Student: The target is a Streptomyces MmcQ/YjbR family DNA-binding protein: MSASGDRLQDTARRAALALPDVSHGYPFTPGLDVYKVAGKVFLIVTDDPDEQIITVKCEPEHARAHVRGYASITPGRYLDKRHWISLGPGPGITERLITDAVEDSYDLVAERLPRPAPRVRRARRRRVVPEPPADPRRLRQGQ

The starting antibody Fv, numbered sequentially along each chain, is: VH: EVQLVESGGGLVQPGGSLRLSCAASGFTFSDYWMSWVRQAPGKGLEWVSVISFGGSAYYADSVKGRFTISRHNSKNTLYLQMNSLRAEDTAVYYCARDMFTFGVWGQGTTVTVSS VL: DIVMTQSPSFLSASVGDRVTITCRASQGIDDDFFAWYQQKPGKAPKLLIYAADKLESGVPSRFSGSGSGTEFTLTISSLQPEDFATYYCQQAYNFPSVTFGQGTKLEIK

In silico complex, binder last:
């Protein structure tokens, strides 16, 4: 049923647009709506009725746990499968999980310094509830 | 073992047509976007086309309107239908897995467009 | 399209040398969408570095990548005879625009 896929993708878009300084490139590419902060991608919404997924950056340990724990979560379809996951509609894919995944990806990407600023959010690895992103810079590392 | 094997290359005259195939094995083909990348003799790499899991296709400007990428997920096969071929289409054509970073490549099939 | 310009286009070096290849993008890109490939004559390209600085599985640790924005570097810390190849950088930041650098041919003295 595409209605649950629509809800997944709408939830992800709302979560992304609620974060600071987000831009997205639509319709720069038919089929992919790409969300960026400081030029770095943190969310891809696949605008394909036969493939209603989102793709977000994720710490490798958490990525593996998500893939094992949710039938609808797979290693990222577009990017490095160790650091990216794709979420489809399915059991346990709640609005909170989607929002947390988007916000956690944003936080990973929004790190601005090669040496982390004191605002690195370690507690996020344990939280289901989203927290505001830390505000420093990371080079390539980017990310 | 993850593997991609291209076939269907050959010699064809300008204006002609050719269909390339890429047989995939060792992974869940239907989970991946699939690409074609080509390399003219003595030249660098040029991305040609990509197709999504669900069949949405994207093309380089140089081949738009002449080439059609397609896939058959139950046969684990990627295709490239090449029409209105030109001399500048002469290249080795590689099948590659994914769309952003190509970690798996076939060994290529050679297309020669010549009078 | 984002133009990727490699320098040098051709390089000759001795076994044991440290080799550096630079790739410049015509506009800033997200390094998660930047990769380096090695291609030996008659063979398909092989992914070396993805996301600008992450080593692909099975690639020797003498290879490393760095850079962000518009400038990226591939380094071979101690050149080996099997490193004779052509090297390509690649971006996919501006999908569906996927572009490669023109290549750097590395010869071993």
């Amino acid at each position: 049923m595409s209605a649950s896929g629509d809800r997944l993708q709408d939830t992800a878009r709302r979560a992304a647009l609620a974060l600071p300084d987000v831009s997205h490139g639509y319709p720069f590419t038919p089929g992919l709506d790409v969300y960026k902060v400081a030029g770095k991608v943190f969310l891809i919404v696949t605008d394909d009725p036969d493939e209603q997924i989102i793709t977000v950056k994720c710490e490798p340990e958490h990525a593996r746990a998500h893939v094992r724990g949710y039938a609808s979560i797979t290693p990222g379809r577009y990017l490095d499968k160790r650091h990216w996951i794709s979420l489809g509609p399915g059991p346990g894919i709640t609005e909170r999980l989607i929002t947390d995944a988007v916000e956690d990806s944003y936080d990973l990407v929004a790190e601005r310094l090669p040496r982390p600023a004191p605002r690195v959010r370690r507690a996020r690895r344990r939280r289901v509830v989203p927290e505001p992103p830390a505000d420093p810079r990371r080079l390539r590392q980017g990310q | 073992e993850v593997q991609l094997v291209e076939s269907g290359g050959g010699l064809v005259q300008p204006g002609g047509s050719l269909r390339l195939s890429c047989a995939a094995s060792g992974f869940t083909f239907s989970d991946y976007w699939m690409s074609w990348v080509r390399q003219a003799p003595g030249k660098g790499l040029e991305w040609v086309s990509v197709i999504s899991f669900g069949g949405s296709a994207y093309y380089a400007d140089s081949v738009k309107g002449r080439f059609t990428i397609s896939r058959h997920n139950s046969k684990n096969t990627l295709y490239l239908q090449m029409n209105s071929l030109r001399a500048e289409d002469t290249a080795v054509y590689y099948c590659a897995r994914d769309m952003f970073t190509f970690g798996v490549w076939g060994q290529g099939t050679t297309v020669t467009v010549s009078s | 399209d984002i133009v990727m310009t490699q320098s040098p286009s051709f390089l000759s070096a001795s076994v044991g040398d440290r080799v550096t290849i630079t790739c410049r993008a015509s506009q800033g890109i997200d390094d998660d969408f930047f990769a380096w490939y090695q291609q030996k004559p008659g063979k398909a390209p092989k992914l070396l570095i993805y996301a600008a600085d992450k080593l692909e599985s099975g690639v020797p640790s003498r290879f490393s990548g760095s850079g962000s924005g518009t400038e990226f570097t591939l380094t071979i810390s101690s050149l080996q005879p099997e490193d004779f190849a052509t090297y390509y950088c690649q971006q996919a930041y501006n999908f569906p625009s996927v572009t490669f650098g023109q290549g750097t041919k590395l010869e071993i003295k």

Tutor: All the structures and binding effects we discuss are computed predictions, not laboratory measurements.

Student: VH Phe100 rests against target Tyr78 and Leu79. Does VH Phe100His affect binding?

Tutor: It seems to: predicted binding weakens sharply, so the starting design stays. The candidate has no reliable placement on the target. Histidine is probably too small and polar for this hydrophobic patch.

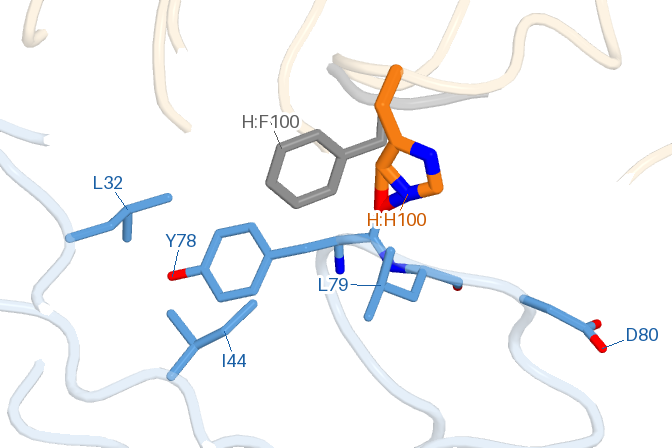
VH Phe100His near target Tyr78 and Leu79, with the old side chain gray, the new one orange and target residues blue. In every panel, a dashed line is a polar contact in that particular model; only those that persist from model to model count as bonds in the text.

Student: VH Phe53 touches target Glu51. VL Asp30 contacts target Lys40 and the Val41 backbone, VL Ala52 has no steady partner, and VL Tyr93 hydrogen-bonds to target Lys36 and the Gly39 backbone. What happens to affinity with VH Phe53Trp plus VL Asp30Pro/Ala52Leu/Tyr93Ser?

Tutor: Predicted affinity falls steeply, and the edits are dropped. No dependable complex emerges. Proline may distort its loop and serine gives up an aromatic surface, but no edit can be blamed individually.

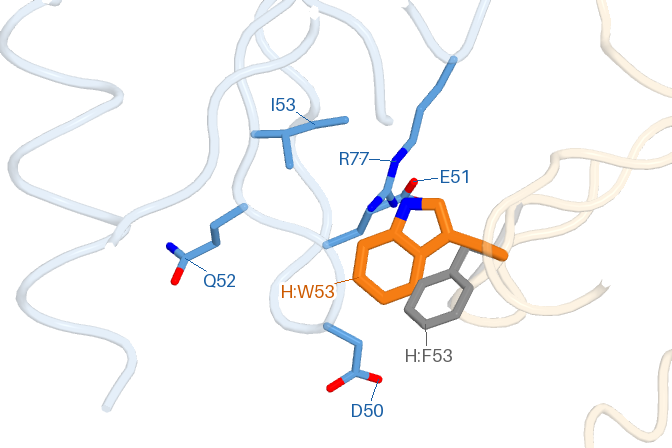
VH Phe53Trp, laid onto the earlier design's pose, near target Glu51 and Arg77.

Student: VH Gly54 grazes target Asp48 and Asp50, and VH Met99 lies against target Leu32 and Tyr78. VL Tyr50 contacts target Asp80, while VL Lys54 brushes target Asp80 and His83. Is binding lower or higher after VH Gly54Ser/Met99Ile plus VL Tyr50Asn/Lys54Ile?

Tutor: Much higher in the prediction, making this the best design so far. The binder shifts, and VH Ser54 hydrogen-bonds to target Asp48. VL Ile54 settles against target Asp80 and His83, VL Asn50 keeps the Asp80 contact, and VH Ile99 only skims methionine's former partners. The new hydroxyl and closer VL packing may help, though their contributions can't be separated.

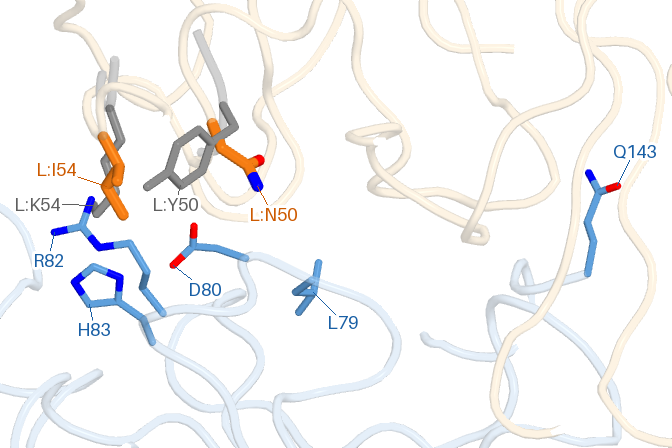
VL Tyr50Asn/Lys54Ile near target Asp80 and His83.

Student: VH Asp31 touches target Arg77 and sits near the like-charged Glu51, and VL Phe95 contacts target Phe28 and Thr29. With VH Ser54 and Ile99 placed as you describe, would binding be better or worse after VH Asp31Pro/Ser54Ala/Ile99Val plus VL Phe95Leu?

Tutor: Far worse, the prediction suggests, so none is kept. VH Pro31 and VL Leu95 make backbone hydrogen bonds to target Arg77 and Pro27 respectively, and VH Val99 meets target Tyr78. However, VH Ala54 cannot hydrogen-bond to target Asp48 as serine does, and VL salt bridges to target Arg112 disappear. Those losses may outweigh the gains.

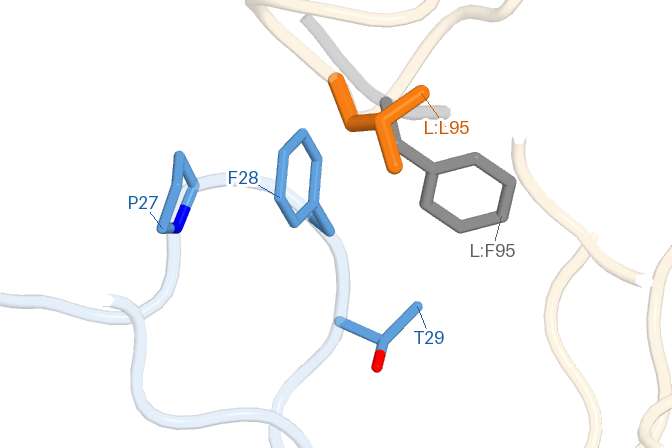
VL Phe95Leu near target Pro27, Phe28 and Thr29.

Student: VH Asp98 forms a salt bridge with target Lys81, VL Asp30 contacts target Lys40 and Val41, and VL Asn50 touches target Asp80. Does VH Asp98Asn plus VL Asp30Gly/Asn50Trp bind less or more avidly than the best design so far?

Tutor: Far less avidly, as modelled, and it is set aside. Its position on the target is uncertain. Removing acids beside target lysines could be costly, as could crowding from tryptophan.

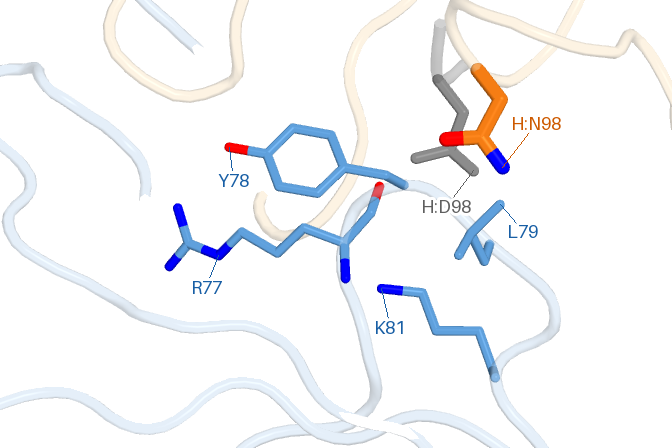
VH Asp98Asn near target Arg77 and Lys81.

Student: VH Phe53 now contacts target Thr46, Glu51 and Tyr78, and VH Ser54 bonds to target Asp48. VL Tyr93 bonds to target Lys36 and Gly39, while VL Asn94 grazes target Phe28. Tell me whether VH Phe53Pro/Ser54Arg plus VL Tyr93Asp/Asn94Asp affects binding.

Tutor: It seems to: predicted binding weakens, so these edits go too. VH Arg54 forms salt bridges with target Asp48 and Asp50, as does VL Asp93 with target Lys36. VH Pro53 and VL Asp94 make no lasting contact. The new charge pairs apparently don't make up for the lost aromatic rings.

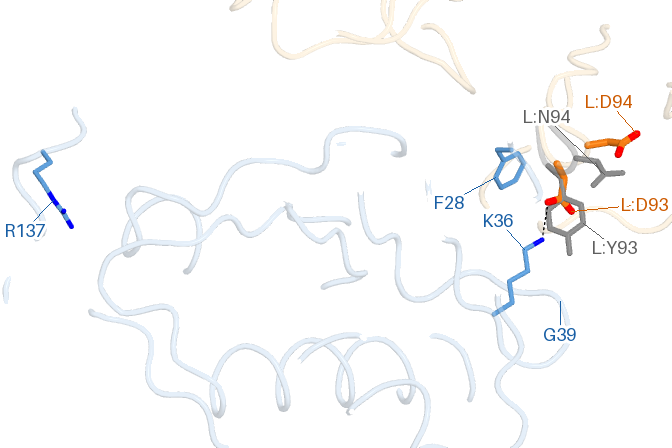
VL Tyr93Asp/Asn94Asp near target Phe28, Lys36 and Gly39.

Student: What happens to affinity with VL Tyr93Trp alone, which removes the tyrosine that hydrogen-bonds to target Lys36 and Gly39?

Tutor: Predicted affinity rises, and the edit is carried forward. Tryptophan loses those bonds but lies against target Phe28, Lys36 and Val41. Elsewhere, VH Asp31 gains a backbone hydrogen bond to target Arg77. Broad packing seems more valuable here than tyrosine's hydrogen bonds.

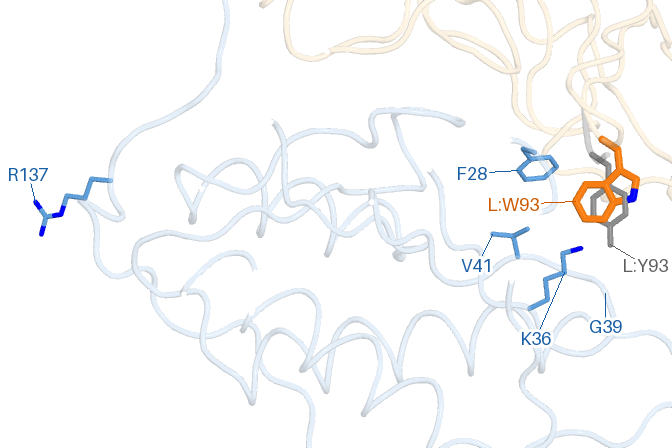
VL Tyr93Trp near target Phe28, Lys36 and Val41.

Student: VH Asp31 also has a salt bridge to target Arg77. VH Phe100 sits against target Phe28, Tyr78 and Leu79, and VL Phe95 against target Phe28 and Thr29. Is binding lower or higher after VH Asp31Glu/Phe100Tyr plus VL Phe95Val?

Tutor: Predicted binding is much lower, and nothing is retained. Without a trustworthy pose, the cause is speculative. Tyrosine adds polarity where histidine also fares badly, and valine offers less surface than phenylalanine.

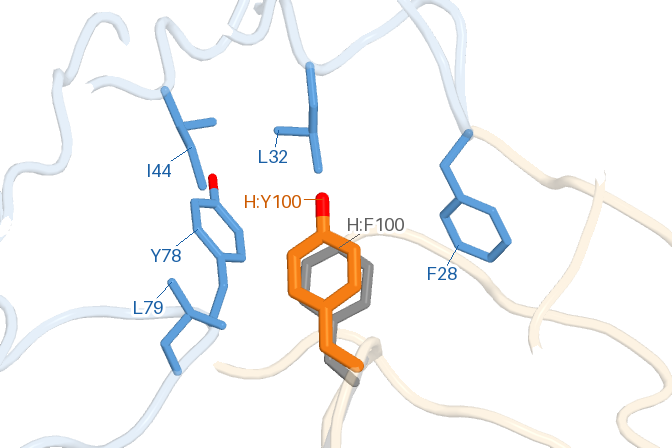
VH Phe100Tyr near target Phe28, Tyr78 and Leu79.

Student: The VL Leu55 backbone bonds to target Arg82, VL Glu56 sits near the like-charged target Asp80, and VL Phe95 touches target Phe28 and Thr29. Would binding be better or worse after VL Leu55Tyr/Glu56Asp/Phe95Leu?

Tutor: Much worse, by prediction, so the best design so far stands. VL Tyr55 keeps the backbone bond and VL Asp56 brushes target Arg82. VL Leu95 keeps target Phe28 but loses Thr29, and VL Ile54 slips off target Asp80. Thinner packing may contribute, though these modest changes don't fully explain the drop.

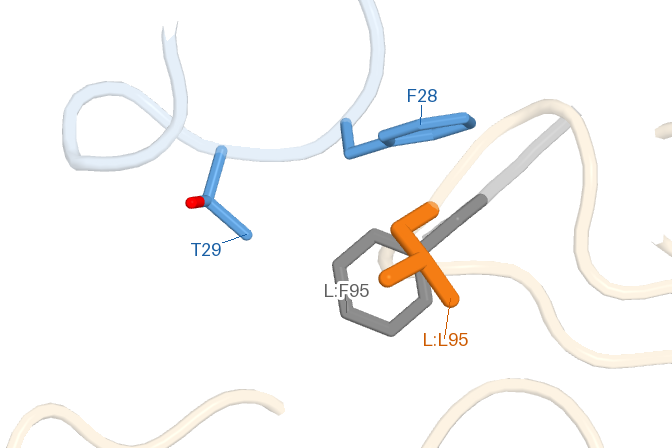
VL Phe95Leu near target Phe28 and Thr29.

Student: VH Phe53 contacts target Glu51 and Tyr78, VL Asp53 pairs with target Arg112, and VL Asn94 has no steady partner. Does VH Phe53Trp plus VL Asp53Asn/Asn94Gly bind less or more avidly?

Tutor: More avidly, as computed, and it becomes the best design so far. VH Trp53 spreads across target Thr46, Glu51, Arg77 and Tyr78 and hydrogen-bonds to Asp48. Neither new VL residue holds the target, but VL Asn50 gains a hydrogen bond to target Asp80. The larger ring with its NH donor plausibly outweighs the lost salt bridge, although no candidate isolates it.

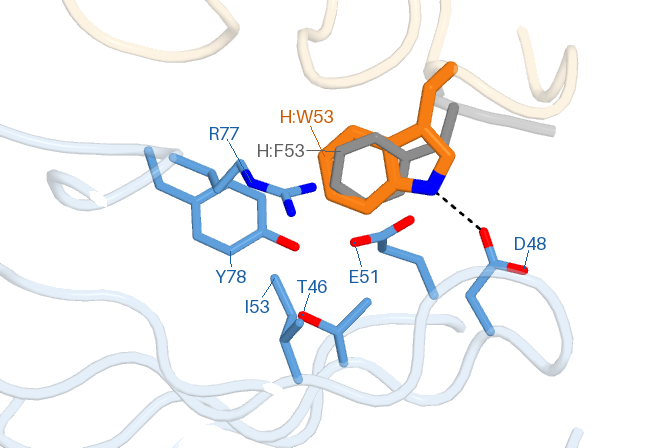
VH Phe53Trp near target Thr46, Asp48, Glu51, Arg77 and Tyr78.

Student: VH Arg97 just reaches target Lys81, and VL Pro96 skims target Phe28. VH Phe100 occupies its hydrophobic patch, and VL Asp30 contacts target Lys40 and Val41. Does VH Arg97Leu/Phe100Tyr plus VL Asp30Glu/Pro96Ser affect binding?

Tutor: It seems to: modelled binding weakens greatly, and the candidate is discarded. It finds no convincing placement. A polar group at VH position 100 is again a suspect, but the other edits could reshape the loops.

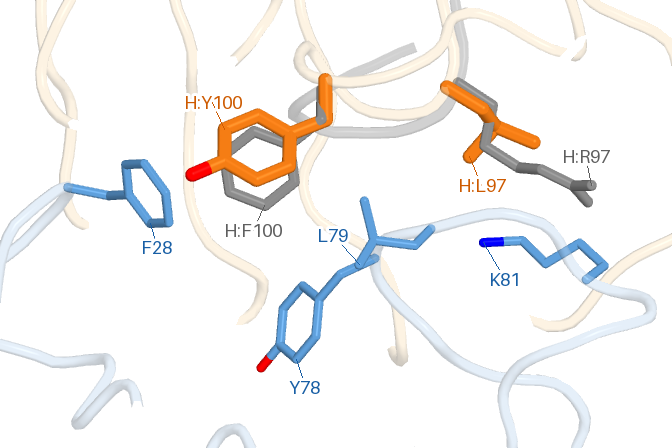
VH Arg97Leu/Phe100Tyr, laid onto the earlier design's pose, near target Phe28, Tyr78, Leu79 and Lys81.

Student: VH Ile99 touches target Tyr78, VL Asp32 pairs with target Lys57, and VL Phe33 nestles against target Phe28, Val41 and Leu79. What happens to affinity with VH Ile99Leu plus VL Asp32Pro/Phe33Ile?

Tutor: Expected affinity falls a long way, so these are left out. The bound arrangement is unresolved, but losing a salt bridge and its neighbouring aromatic ring could loosen this VL loop's hold.

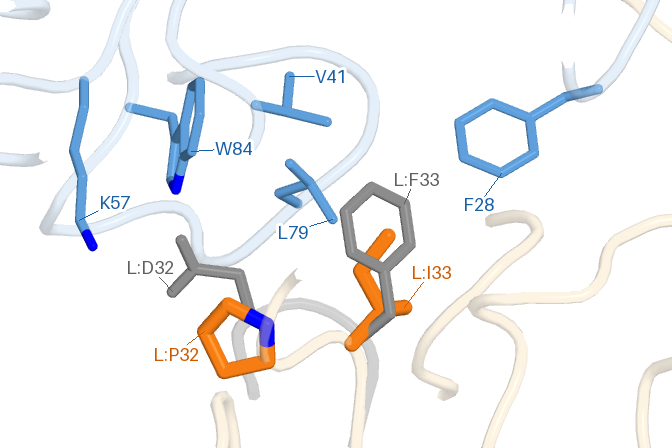
VL Asp32Pro/Phe33Ile, laid onto the earlier design's pose, near target Phe28, Val41, Lys57 and Leu79.

Student: VH Tyr58 rests on target Thr29, while VL Asp30 and Asp32 face target Lys40 and Lys57. Is binding lower or higher after VH Tyr58Phe plus VL Asp30Tyr/Asp32Tyr?

Tutor: Far lower in the prediction, and the edits aren't kept. No contacts can be assigned reliably. Bulky, neutral tyrosines probably suit these lysines less well than small acids do.

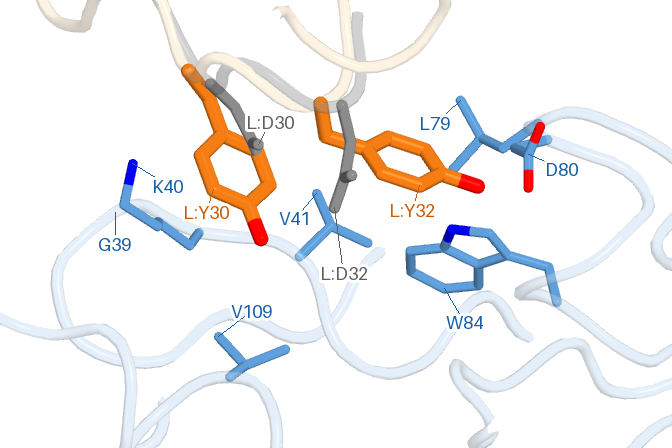
VL Asp30Tyr/Asp32Tyr, laid onto the earlier design's pose, near target Lys40, Val41 and Trp84.

Student: VH Asp98 still pairs with target Lys81. Would binding be better or worse after VH Asp98Phe alone?

Tutor: Worse, as modelled, so aspartate stays. Phenylalanine finds no steady partner, and VH Asp31 loses its backbone bond to target Arg77. Gains elsewhere, including a hydrogen bond from VH Tyr32 to target Lys81, apparently can't replace the salt bridge.

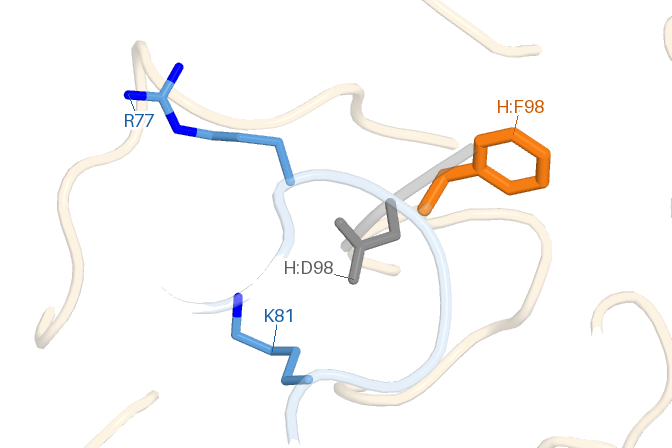
VH Asp98Phe near target Arg77 and Lys81.

Student: Which design is best overall?

Tutor: The one carrying VH Phe53Trp/Gly54Ser/Met99Ile and VL Tyr50Asn/Asp53Asn/Lys54Ile/Tyr93Trp/Asn94Gly. Its interface is confidently modelled, and it is predicted to bind far better than the start: VH: EVQLVESGGGLVQPGGSLRLSCAASGFTFSDYWMSWVRQAPGKGLEWVSVISWSGSAYYADSVKGRFTISRHNSKNTLYLQMNSLRAEDTAVYYCARDIFTFGVWGQGTTVTVSS VL: DIVMTQSPSFLSASVGDRVTITCRASQGIDDDFFAWYQQKPGKAPKLLINAANILESGVPSRFSGSGSGTEFTLTISSLQPEDFATYYCQQAWGFPSVTFGQGTKLEIK

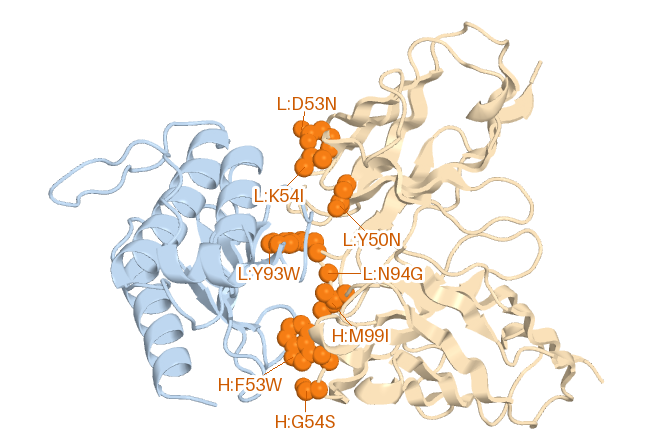
The whole final complex, with the target pale blue, the binder pale orange and side chains that differ from the start as orange spheres.

Student: What does this target want from a binder?

Tutor: The predictions favor aromatic packing over target Phe28, Val41, Tyr78 and Leu79. Single edits support phenylalanine at VH 100 and tryptophan at VL 93, while combined edits suggest VH Trp53, VL Phe33 and VL Phe95.

Around that core, they favor aspartate at VH 98 facing target Lys81 and, less directly, aspartates at VL 30 to 32 facing target Lys40 and Lys57. Hydrogen-bond donors at VH 54 and VL 50 appear to suit target Asp48 and Asp80, with VL Ile54 packing against target Asp80 and His83. They argue against adding polarity at VH 100, shrinking those core aromatics, or removing the acids that face the target's lysines.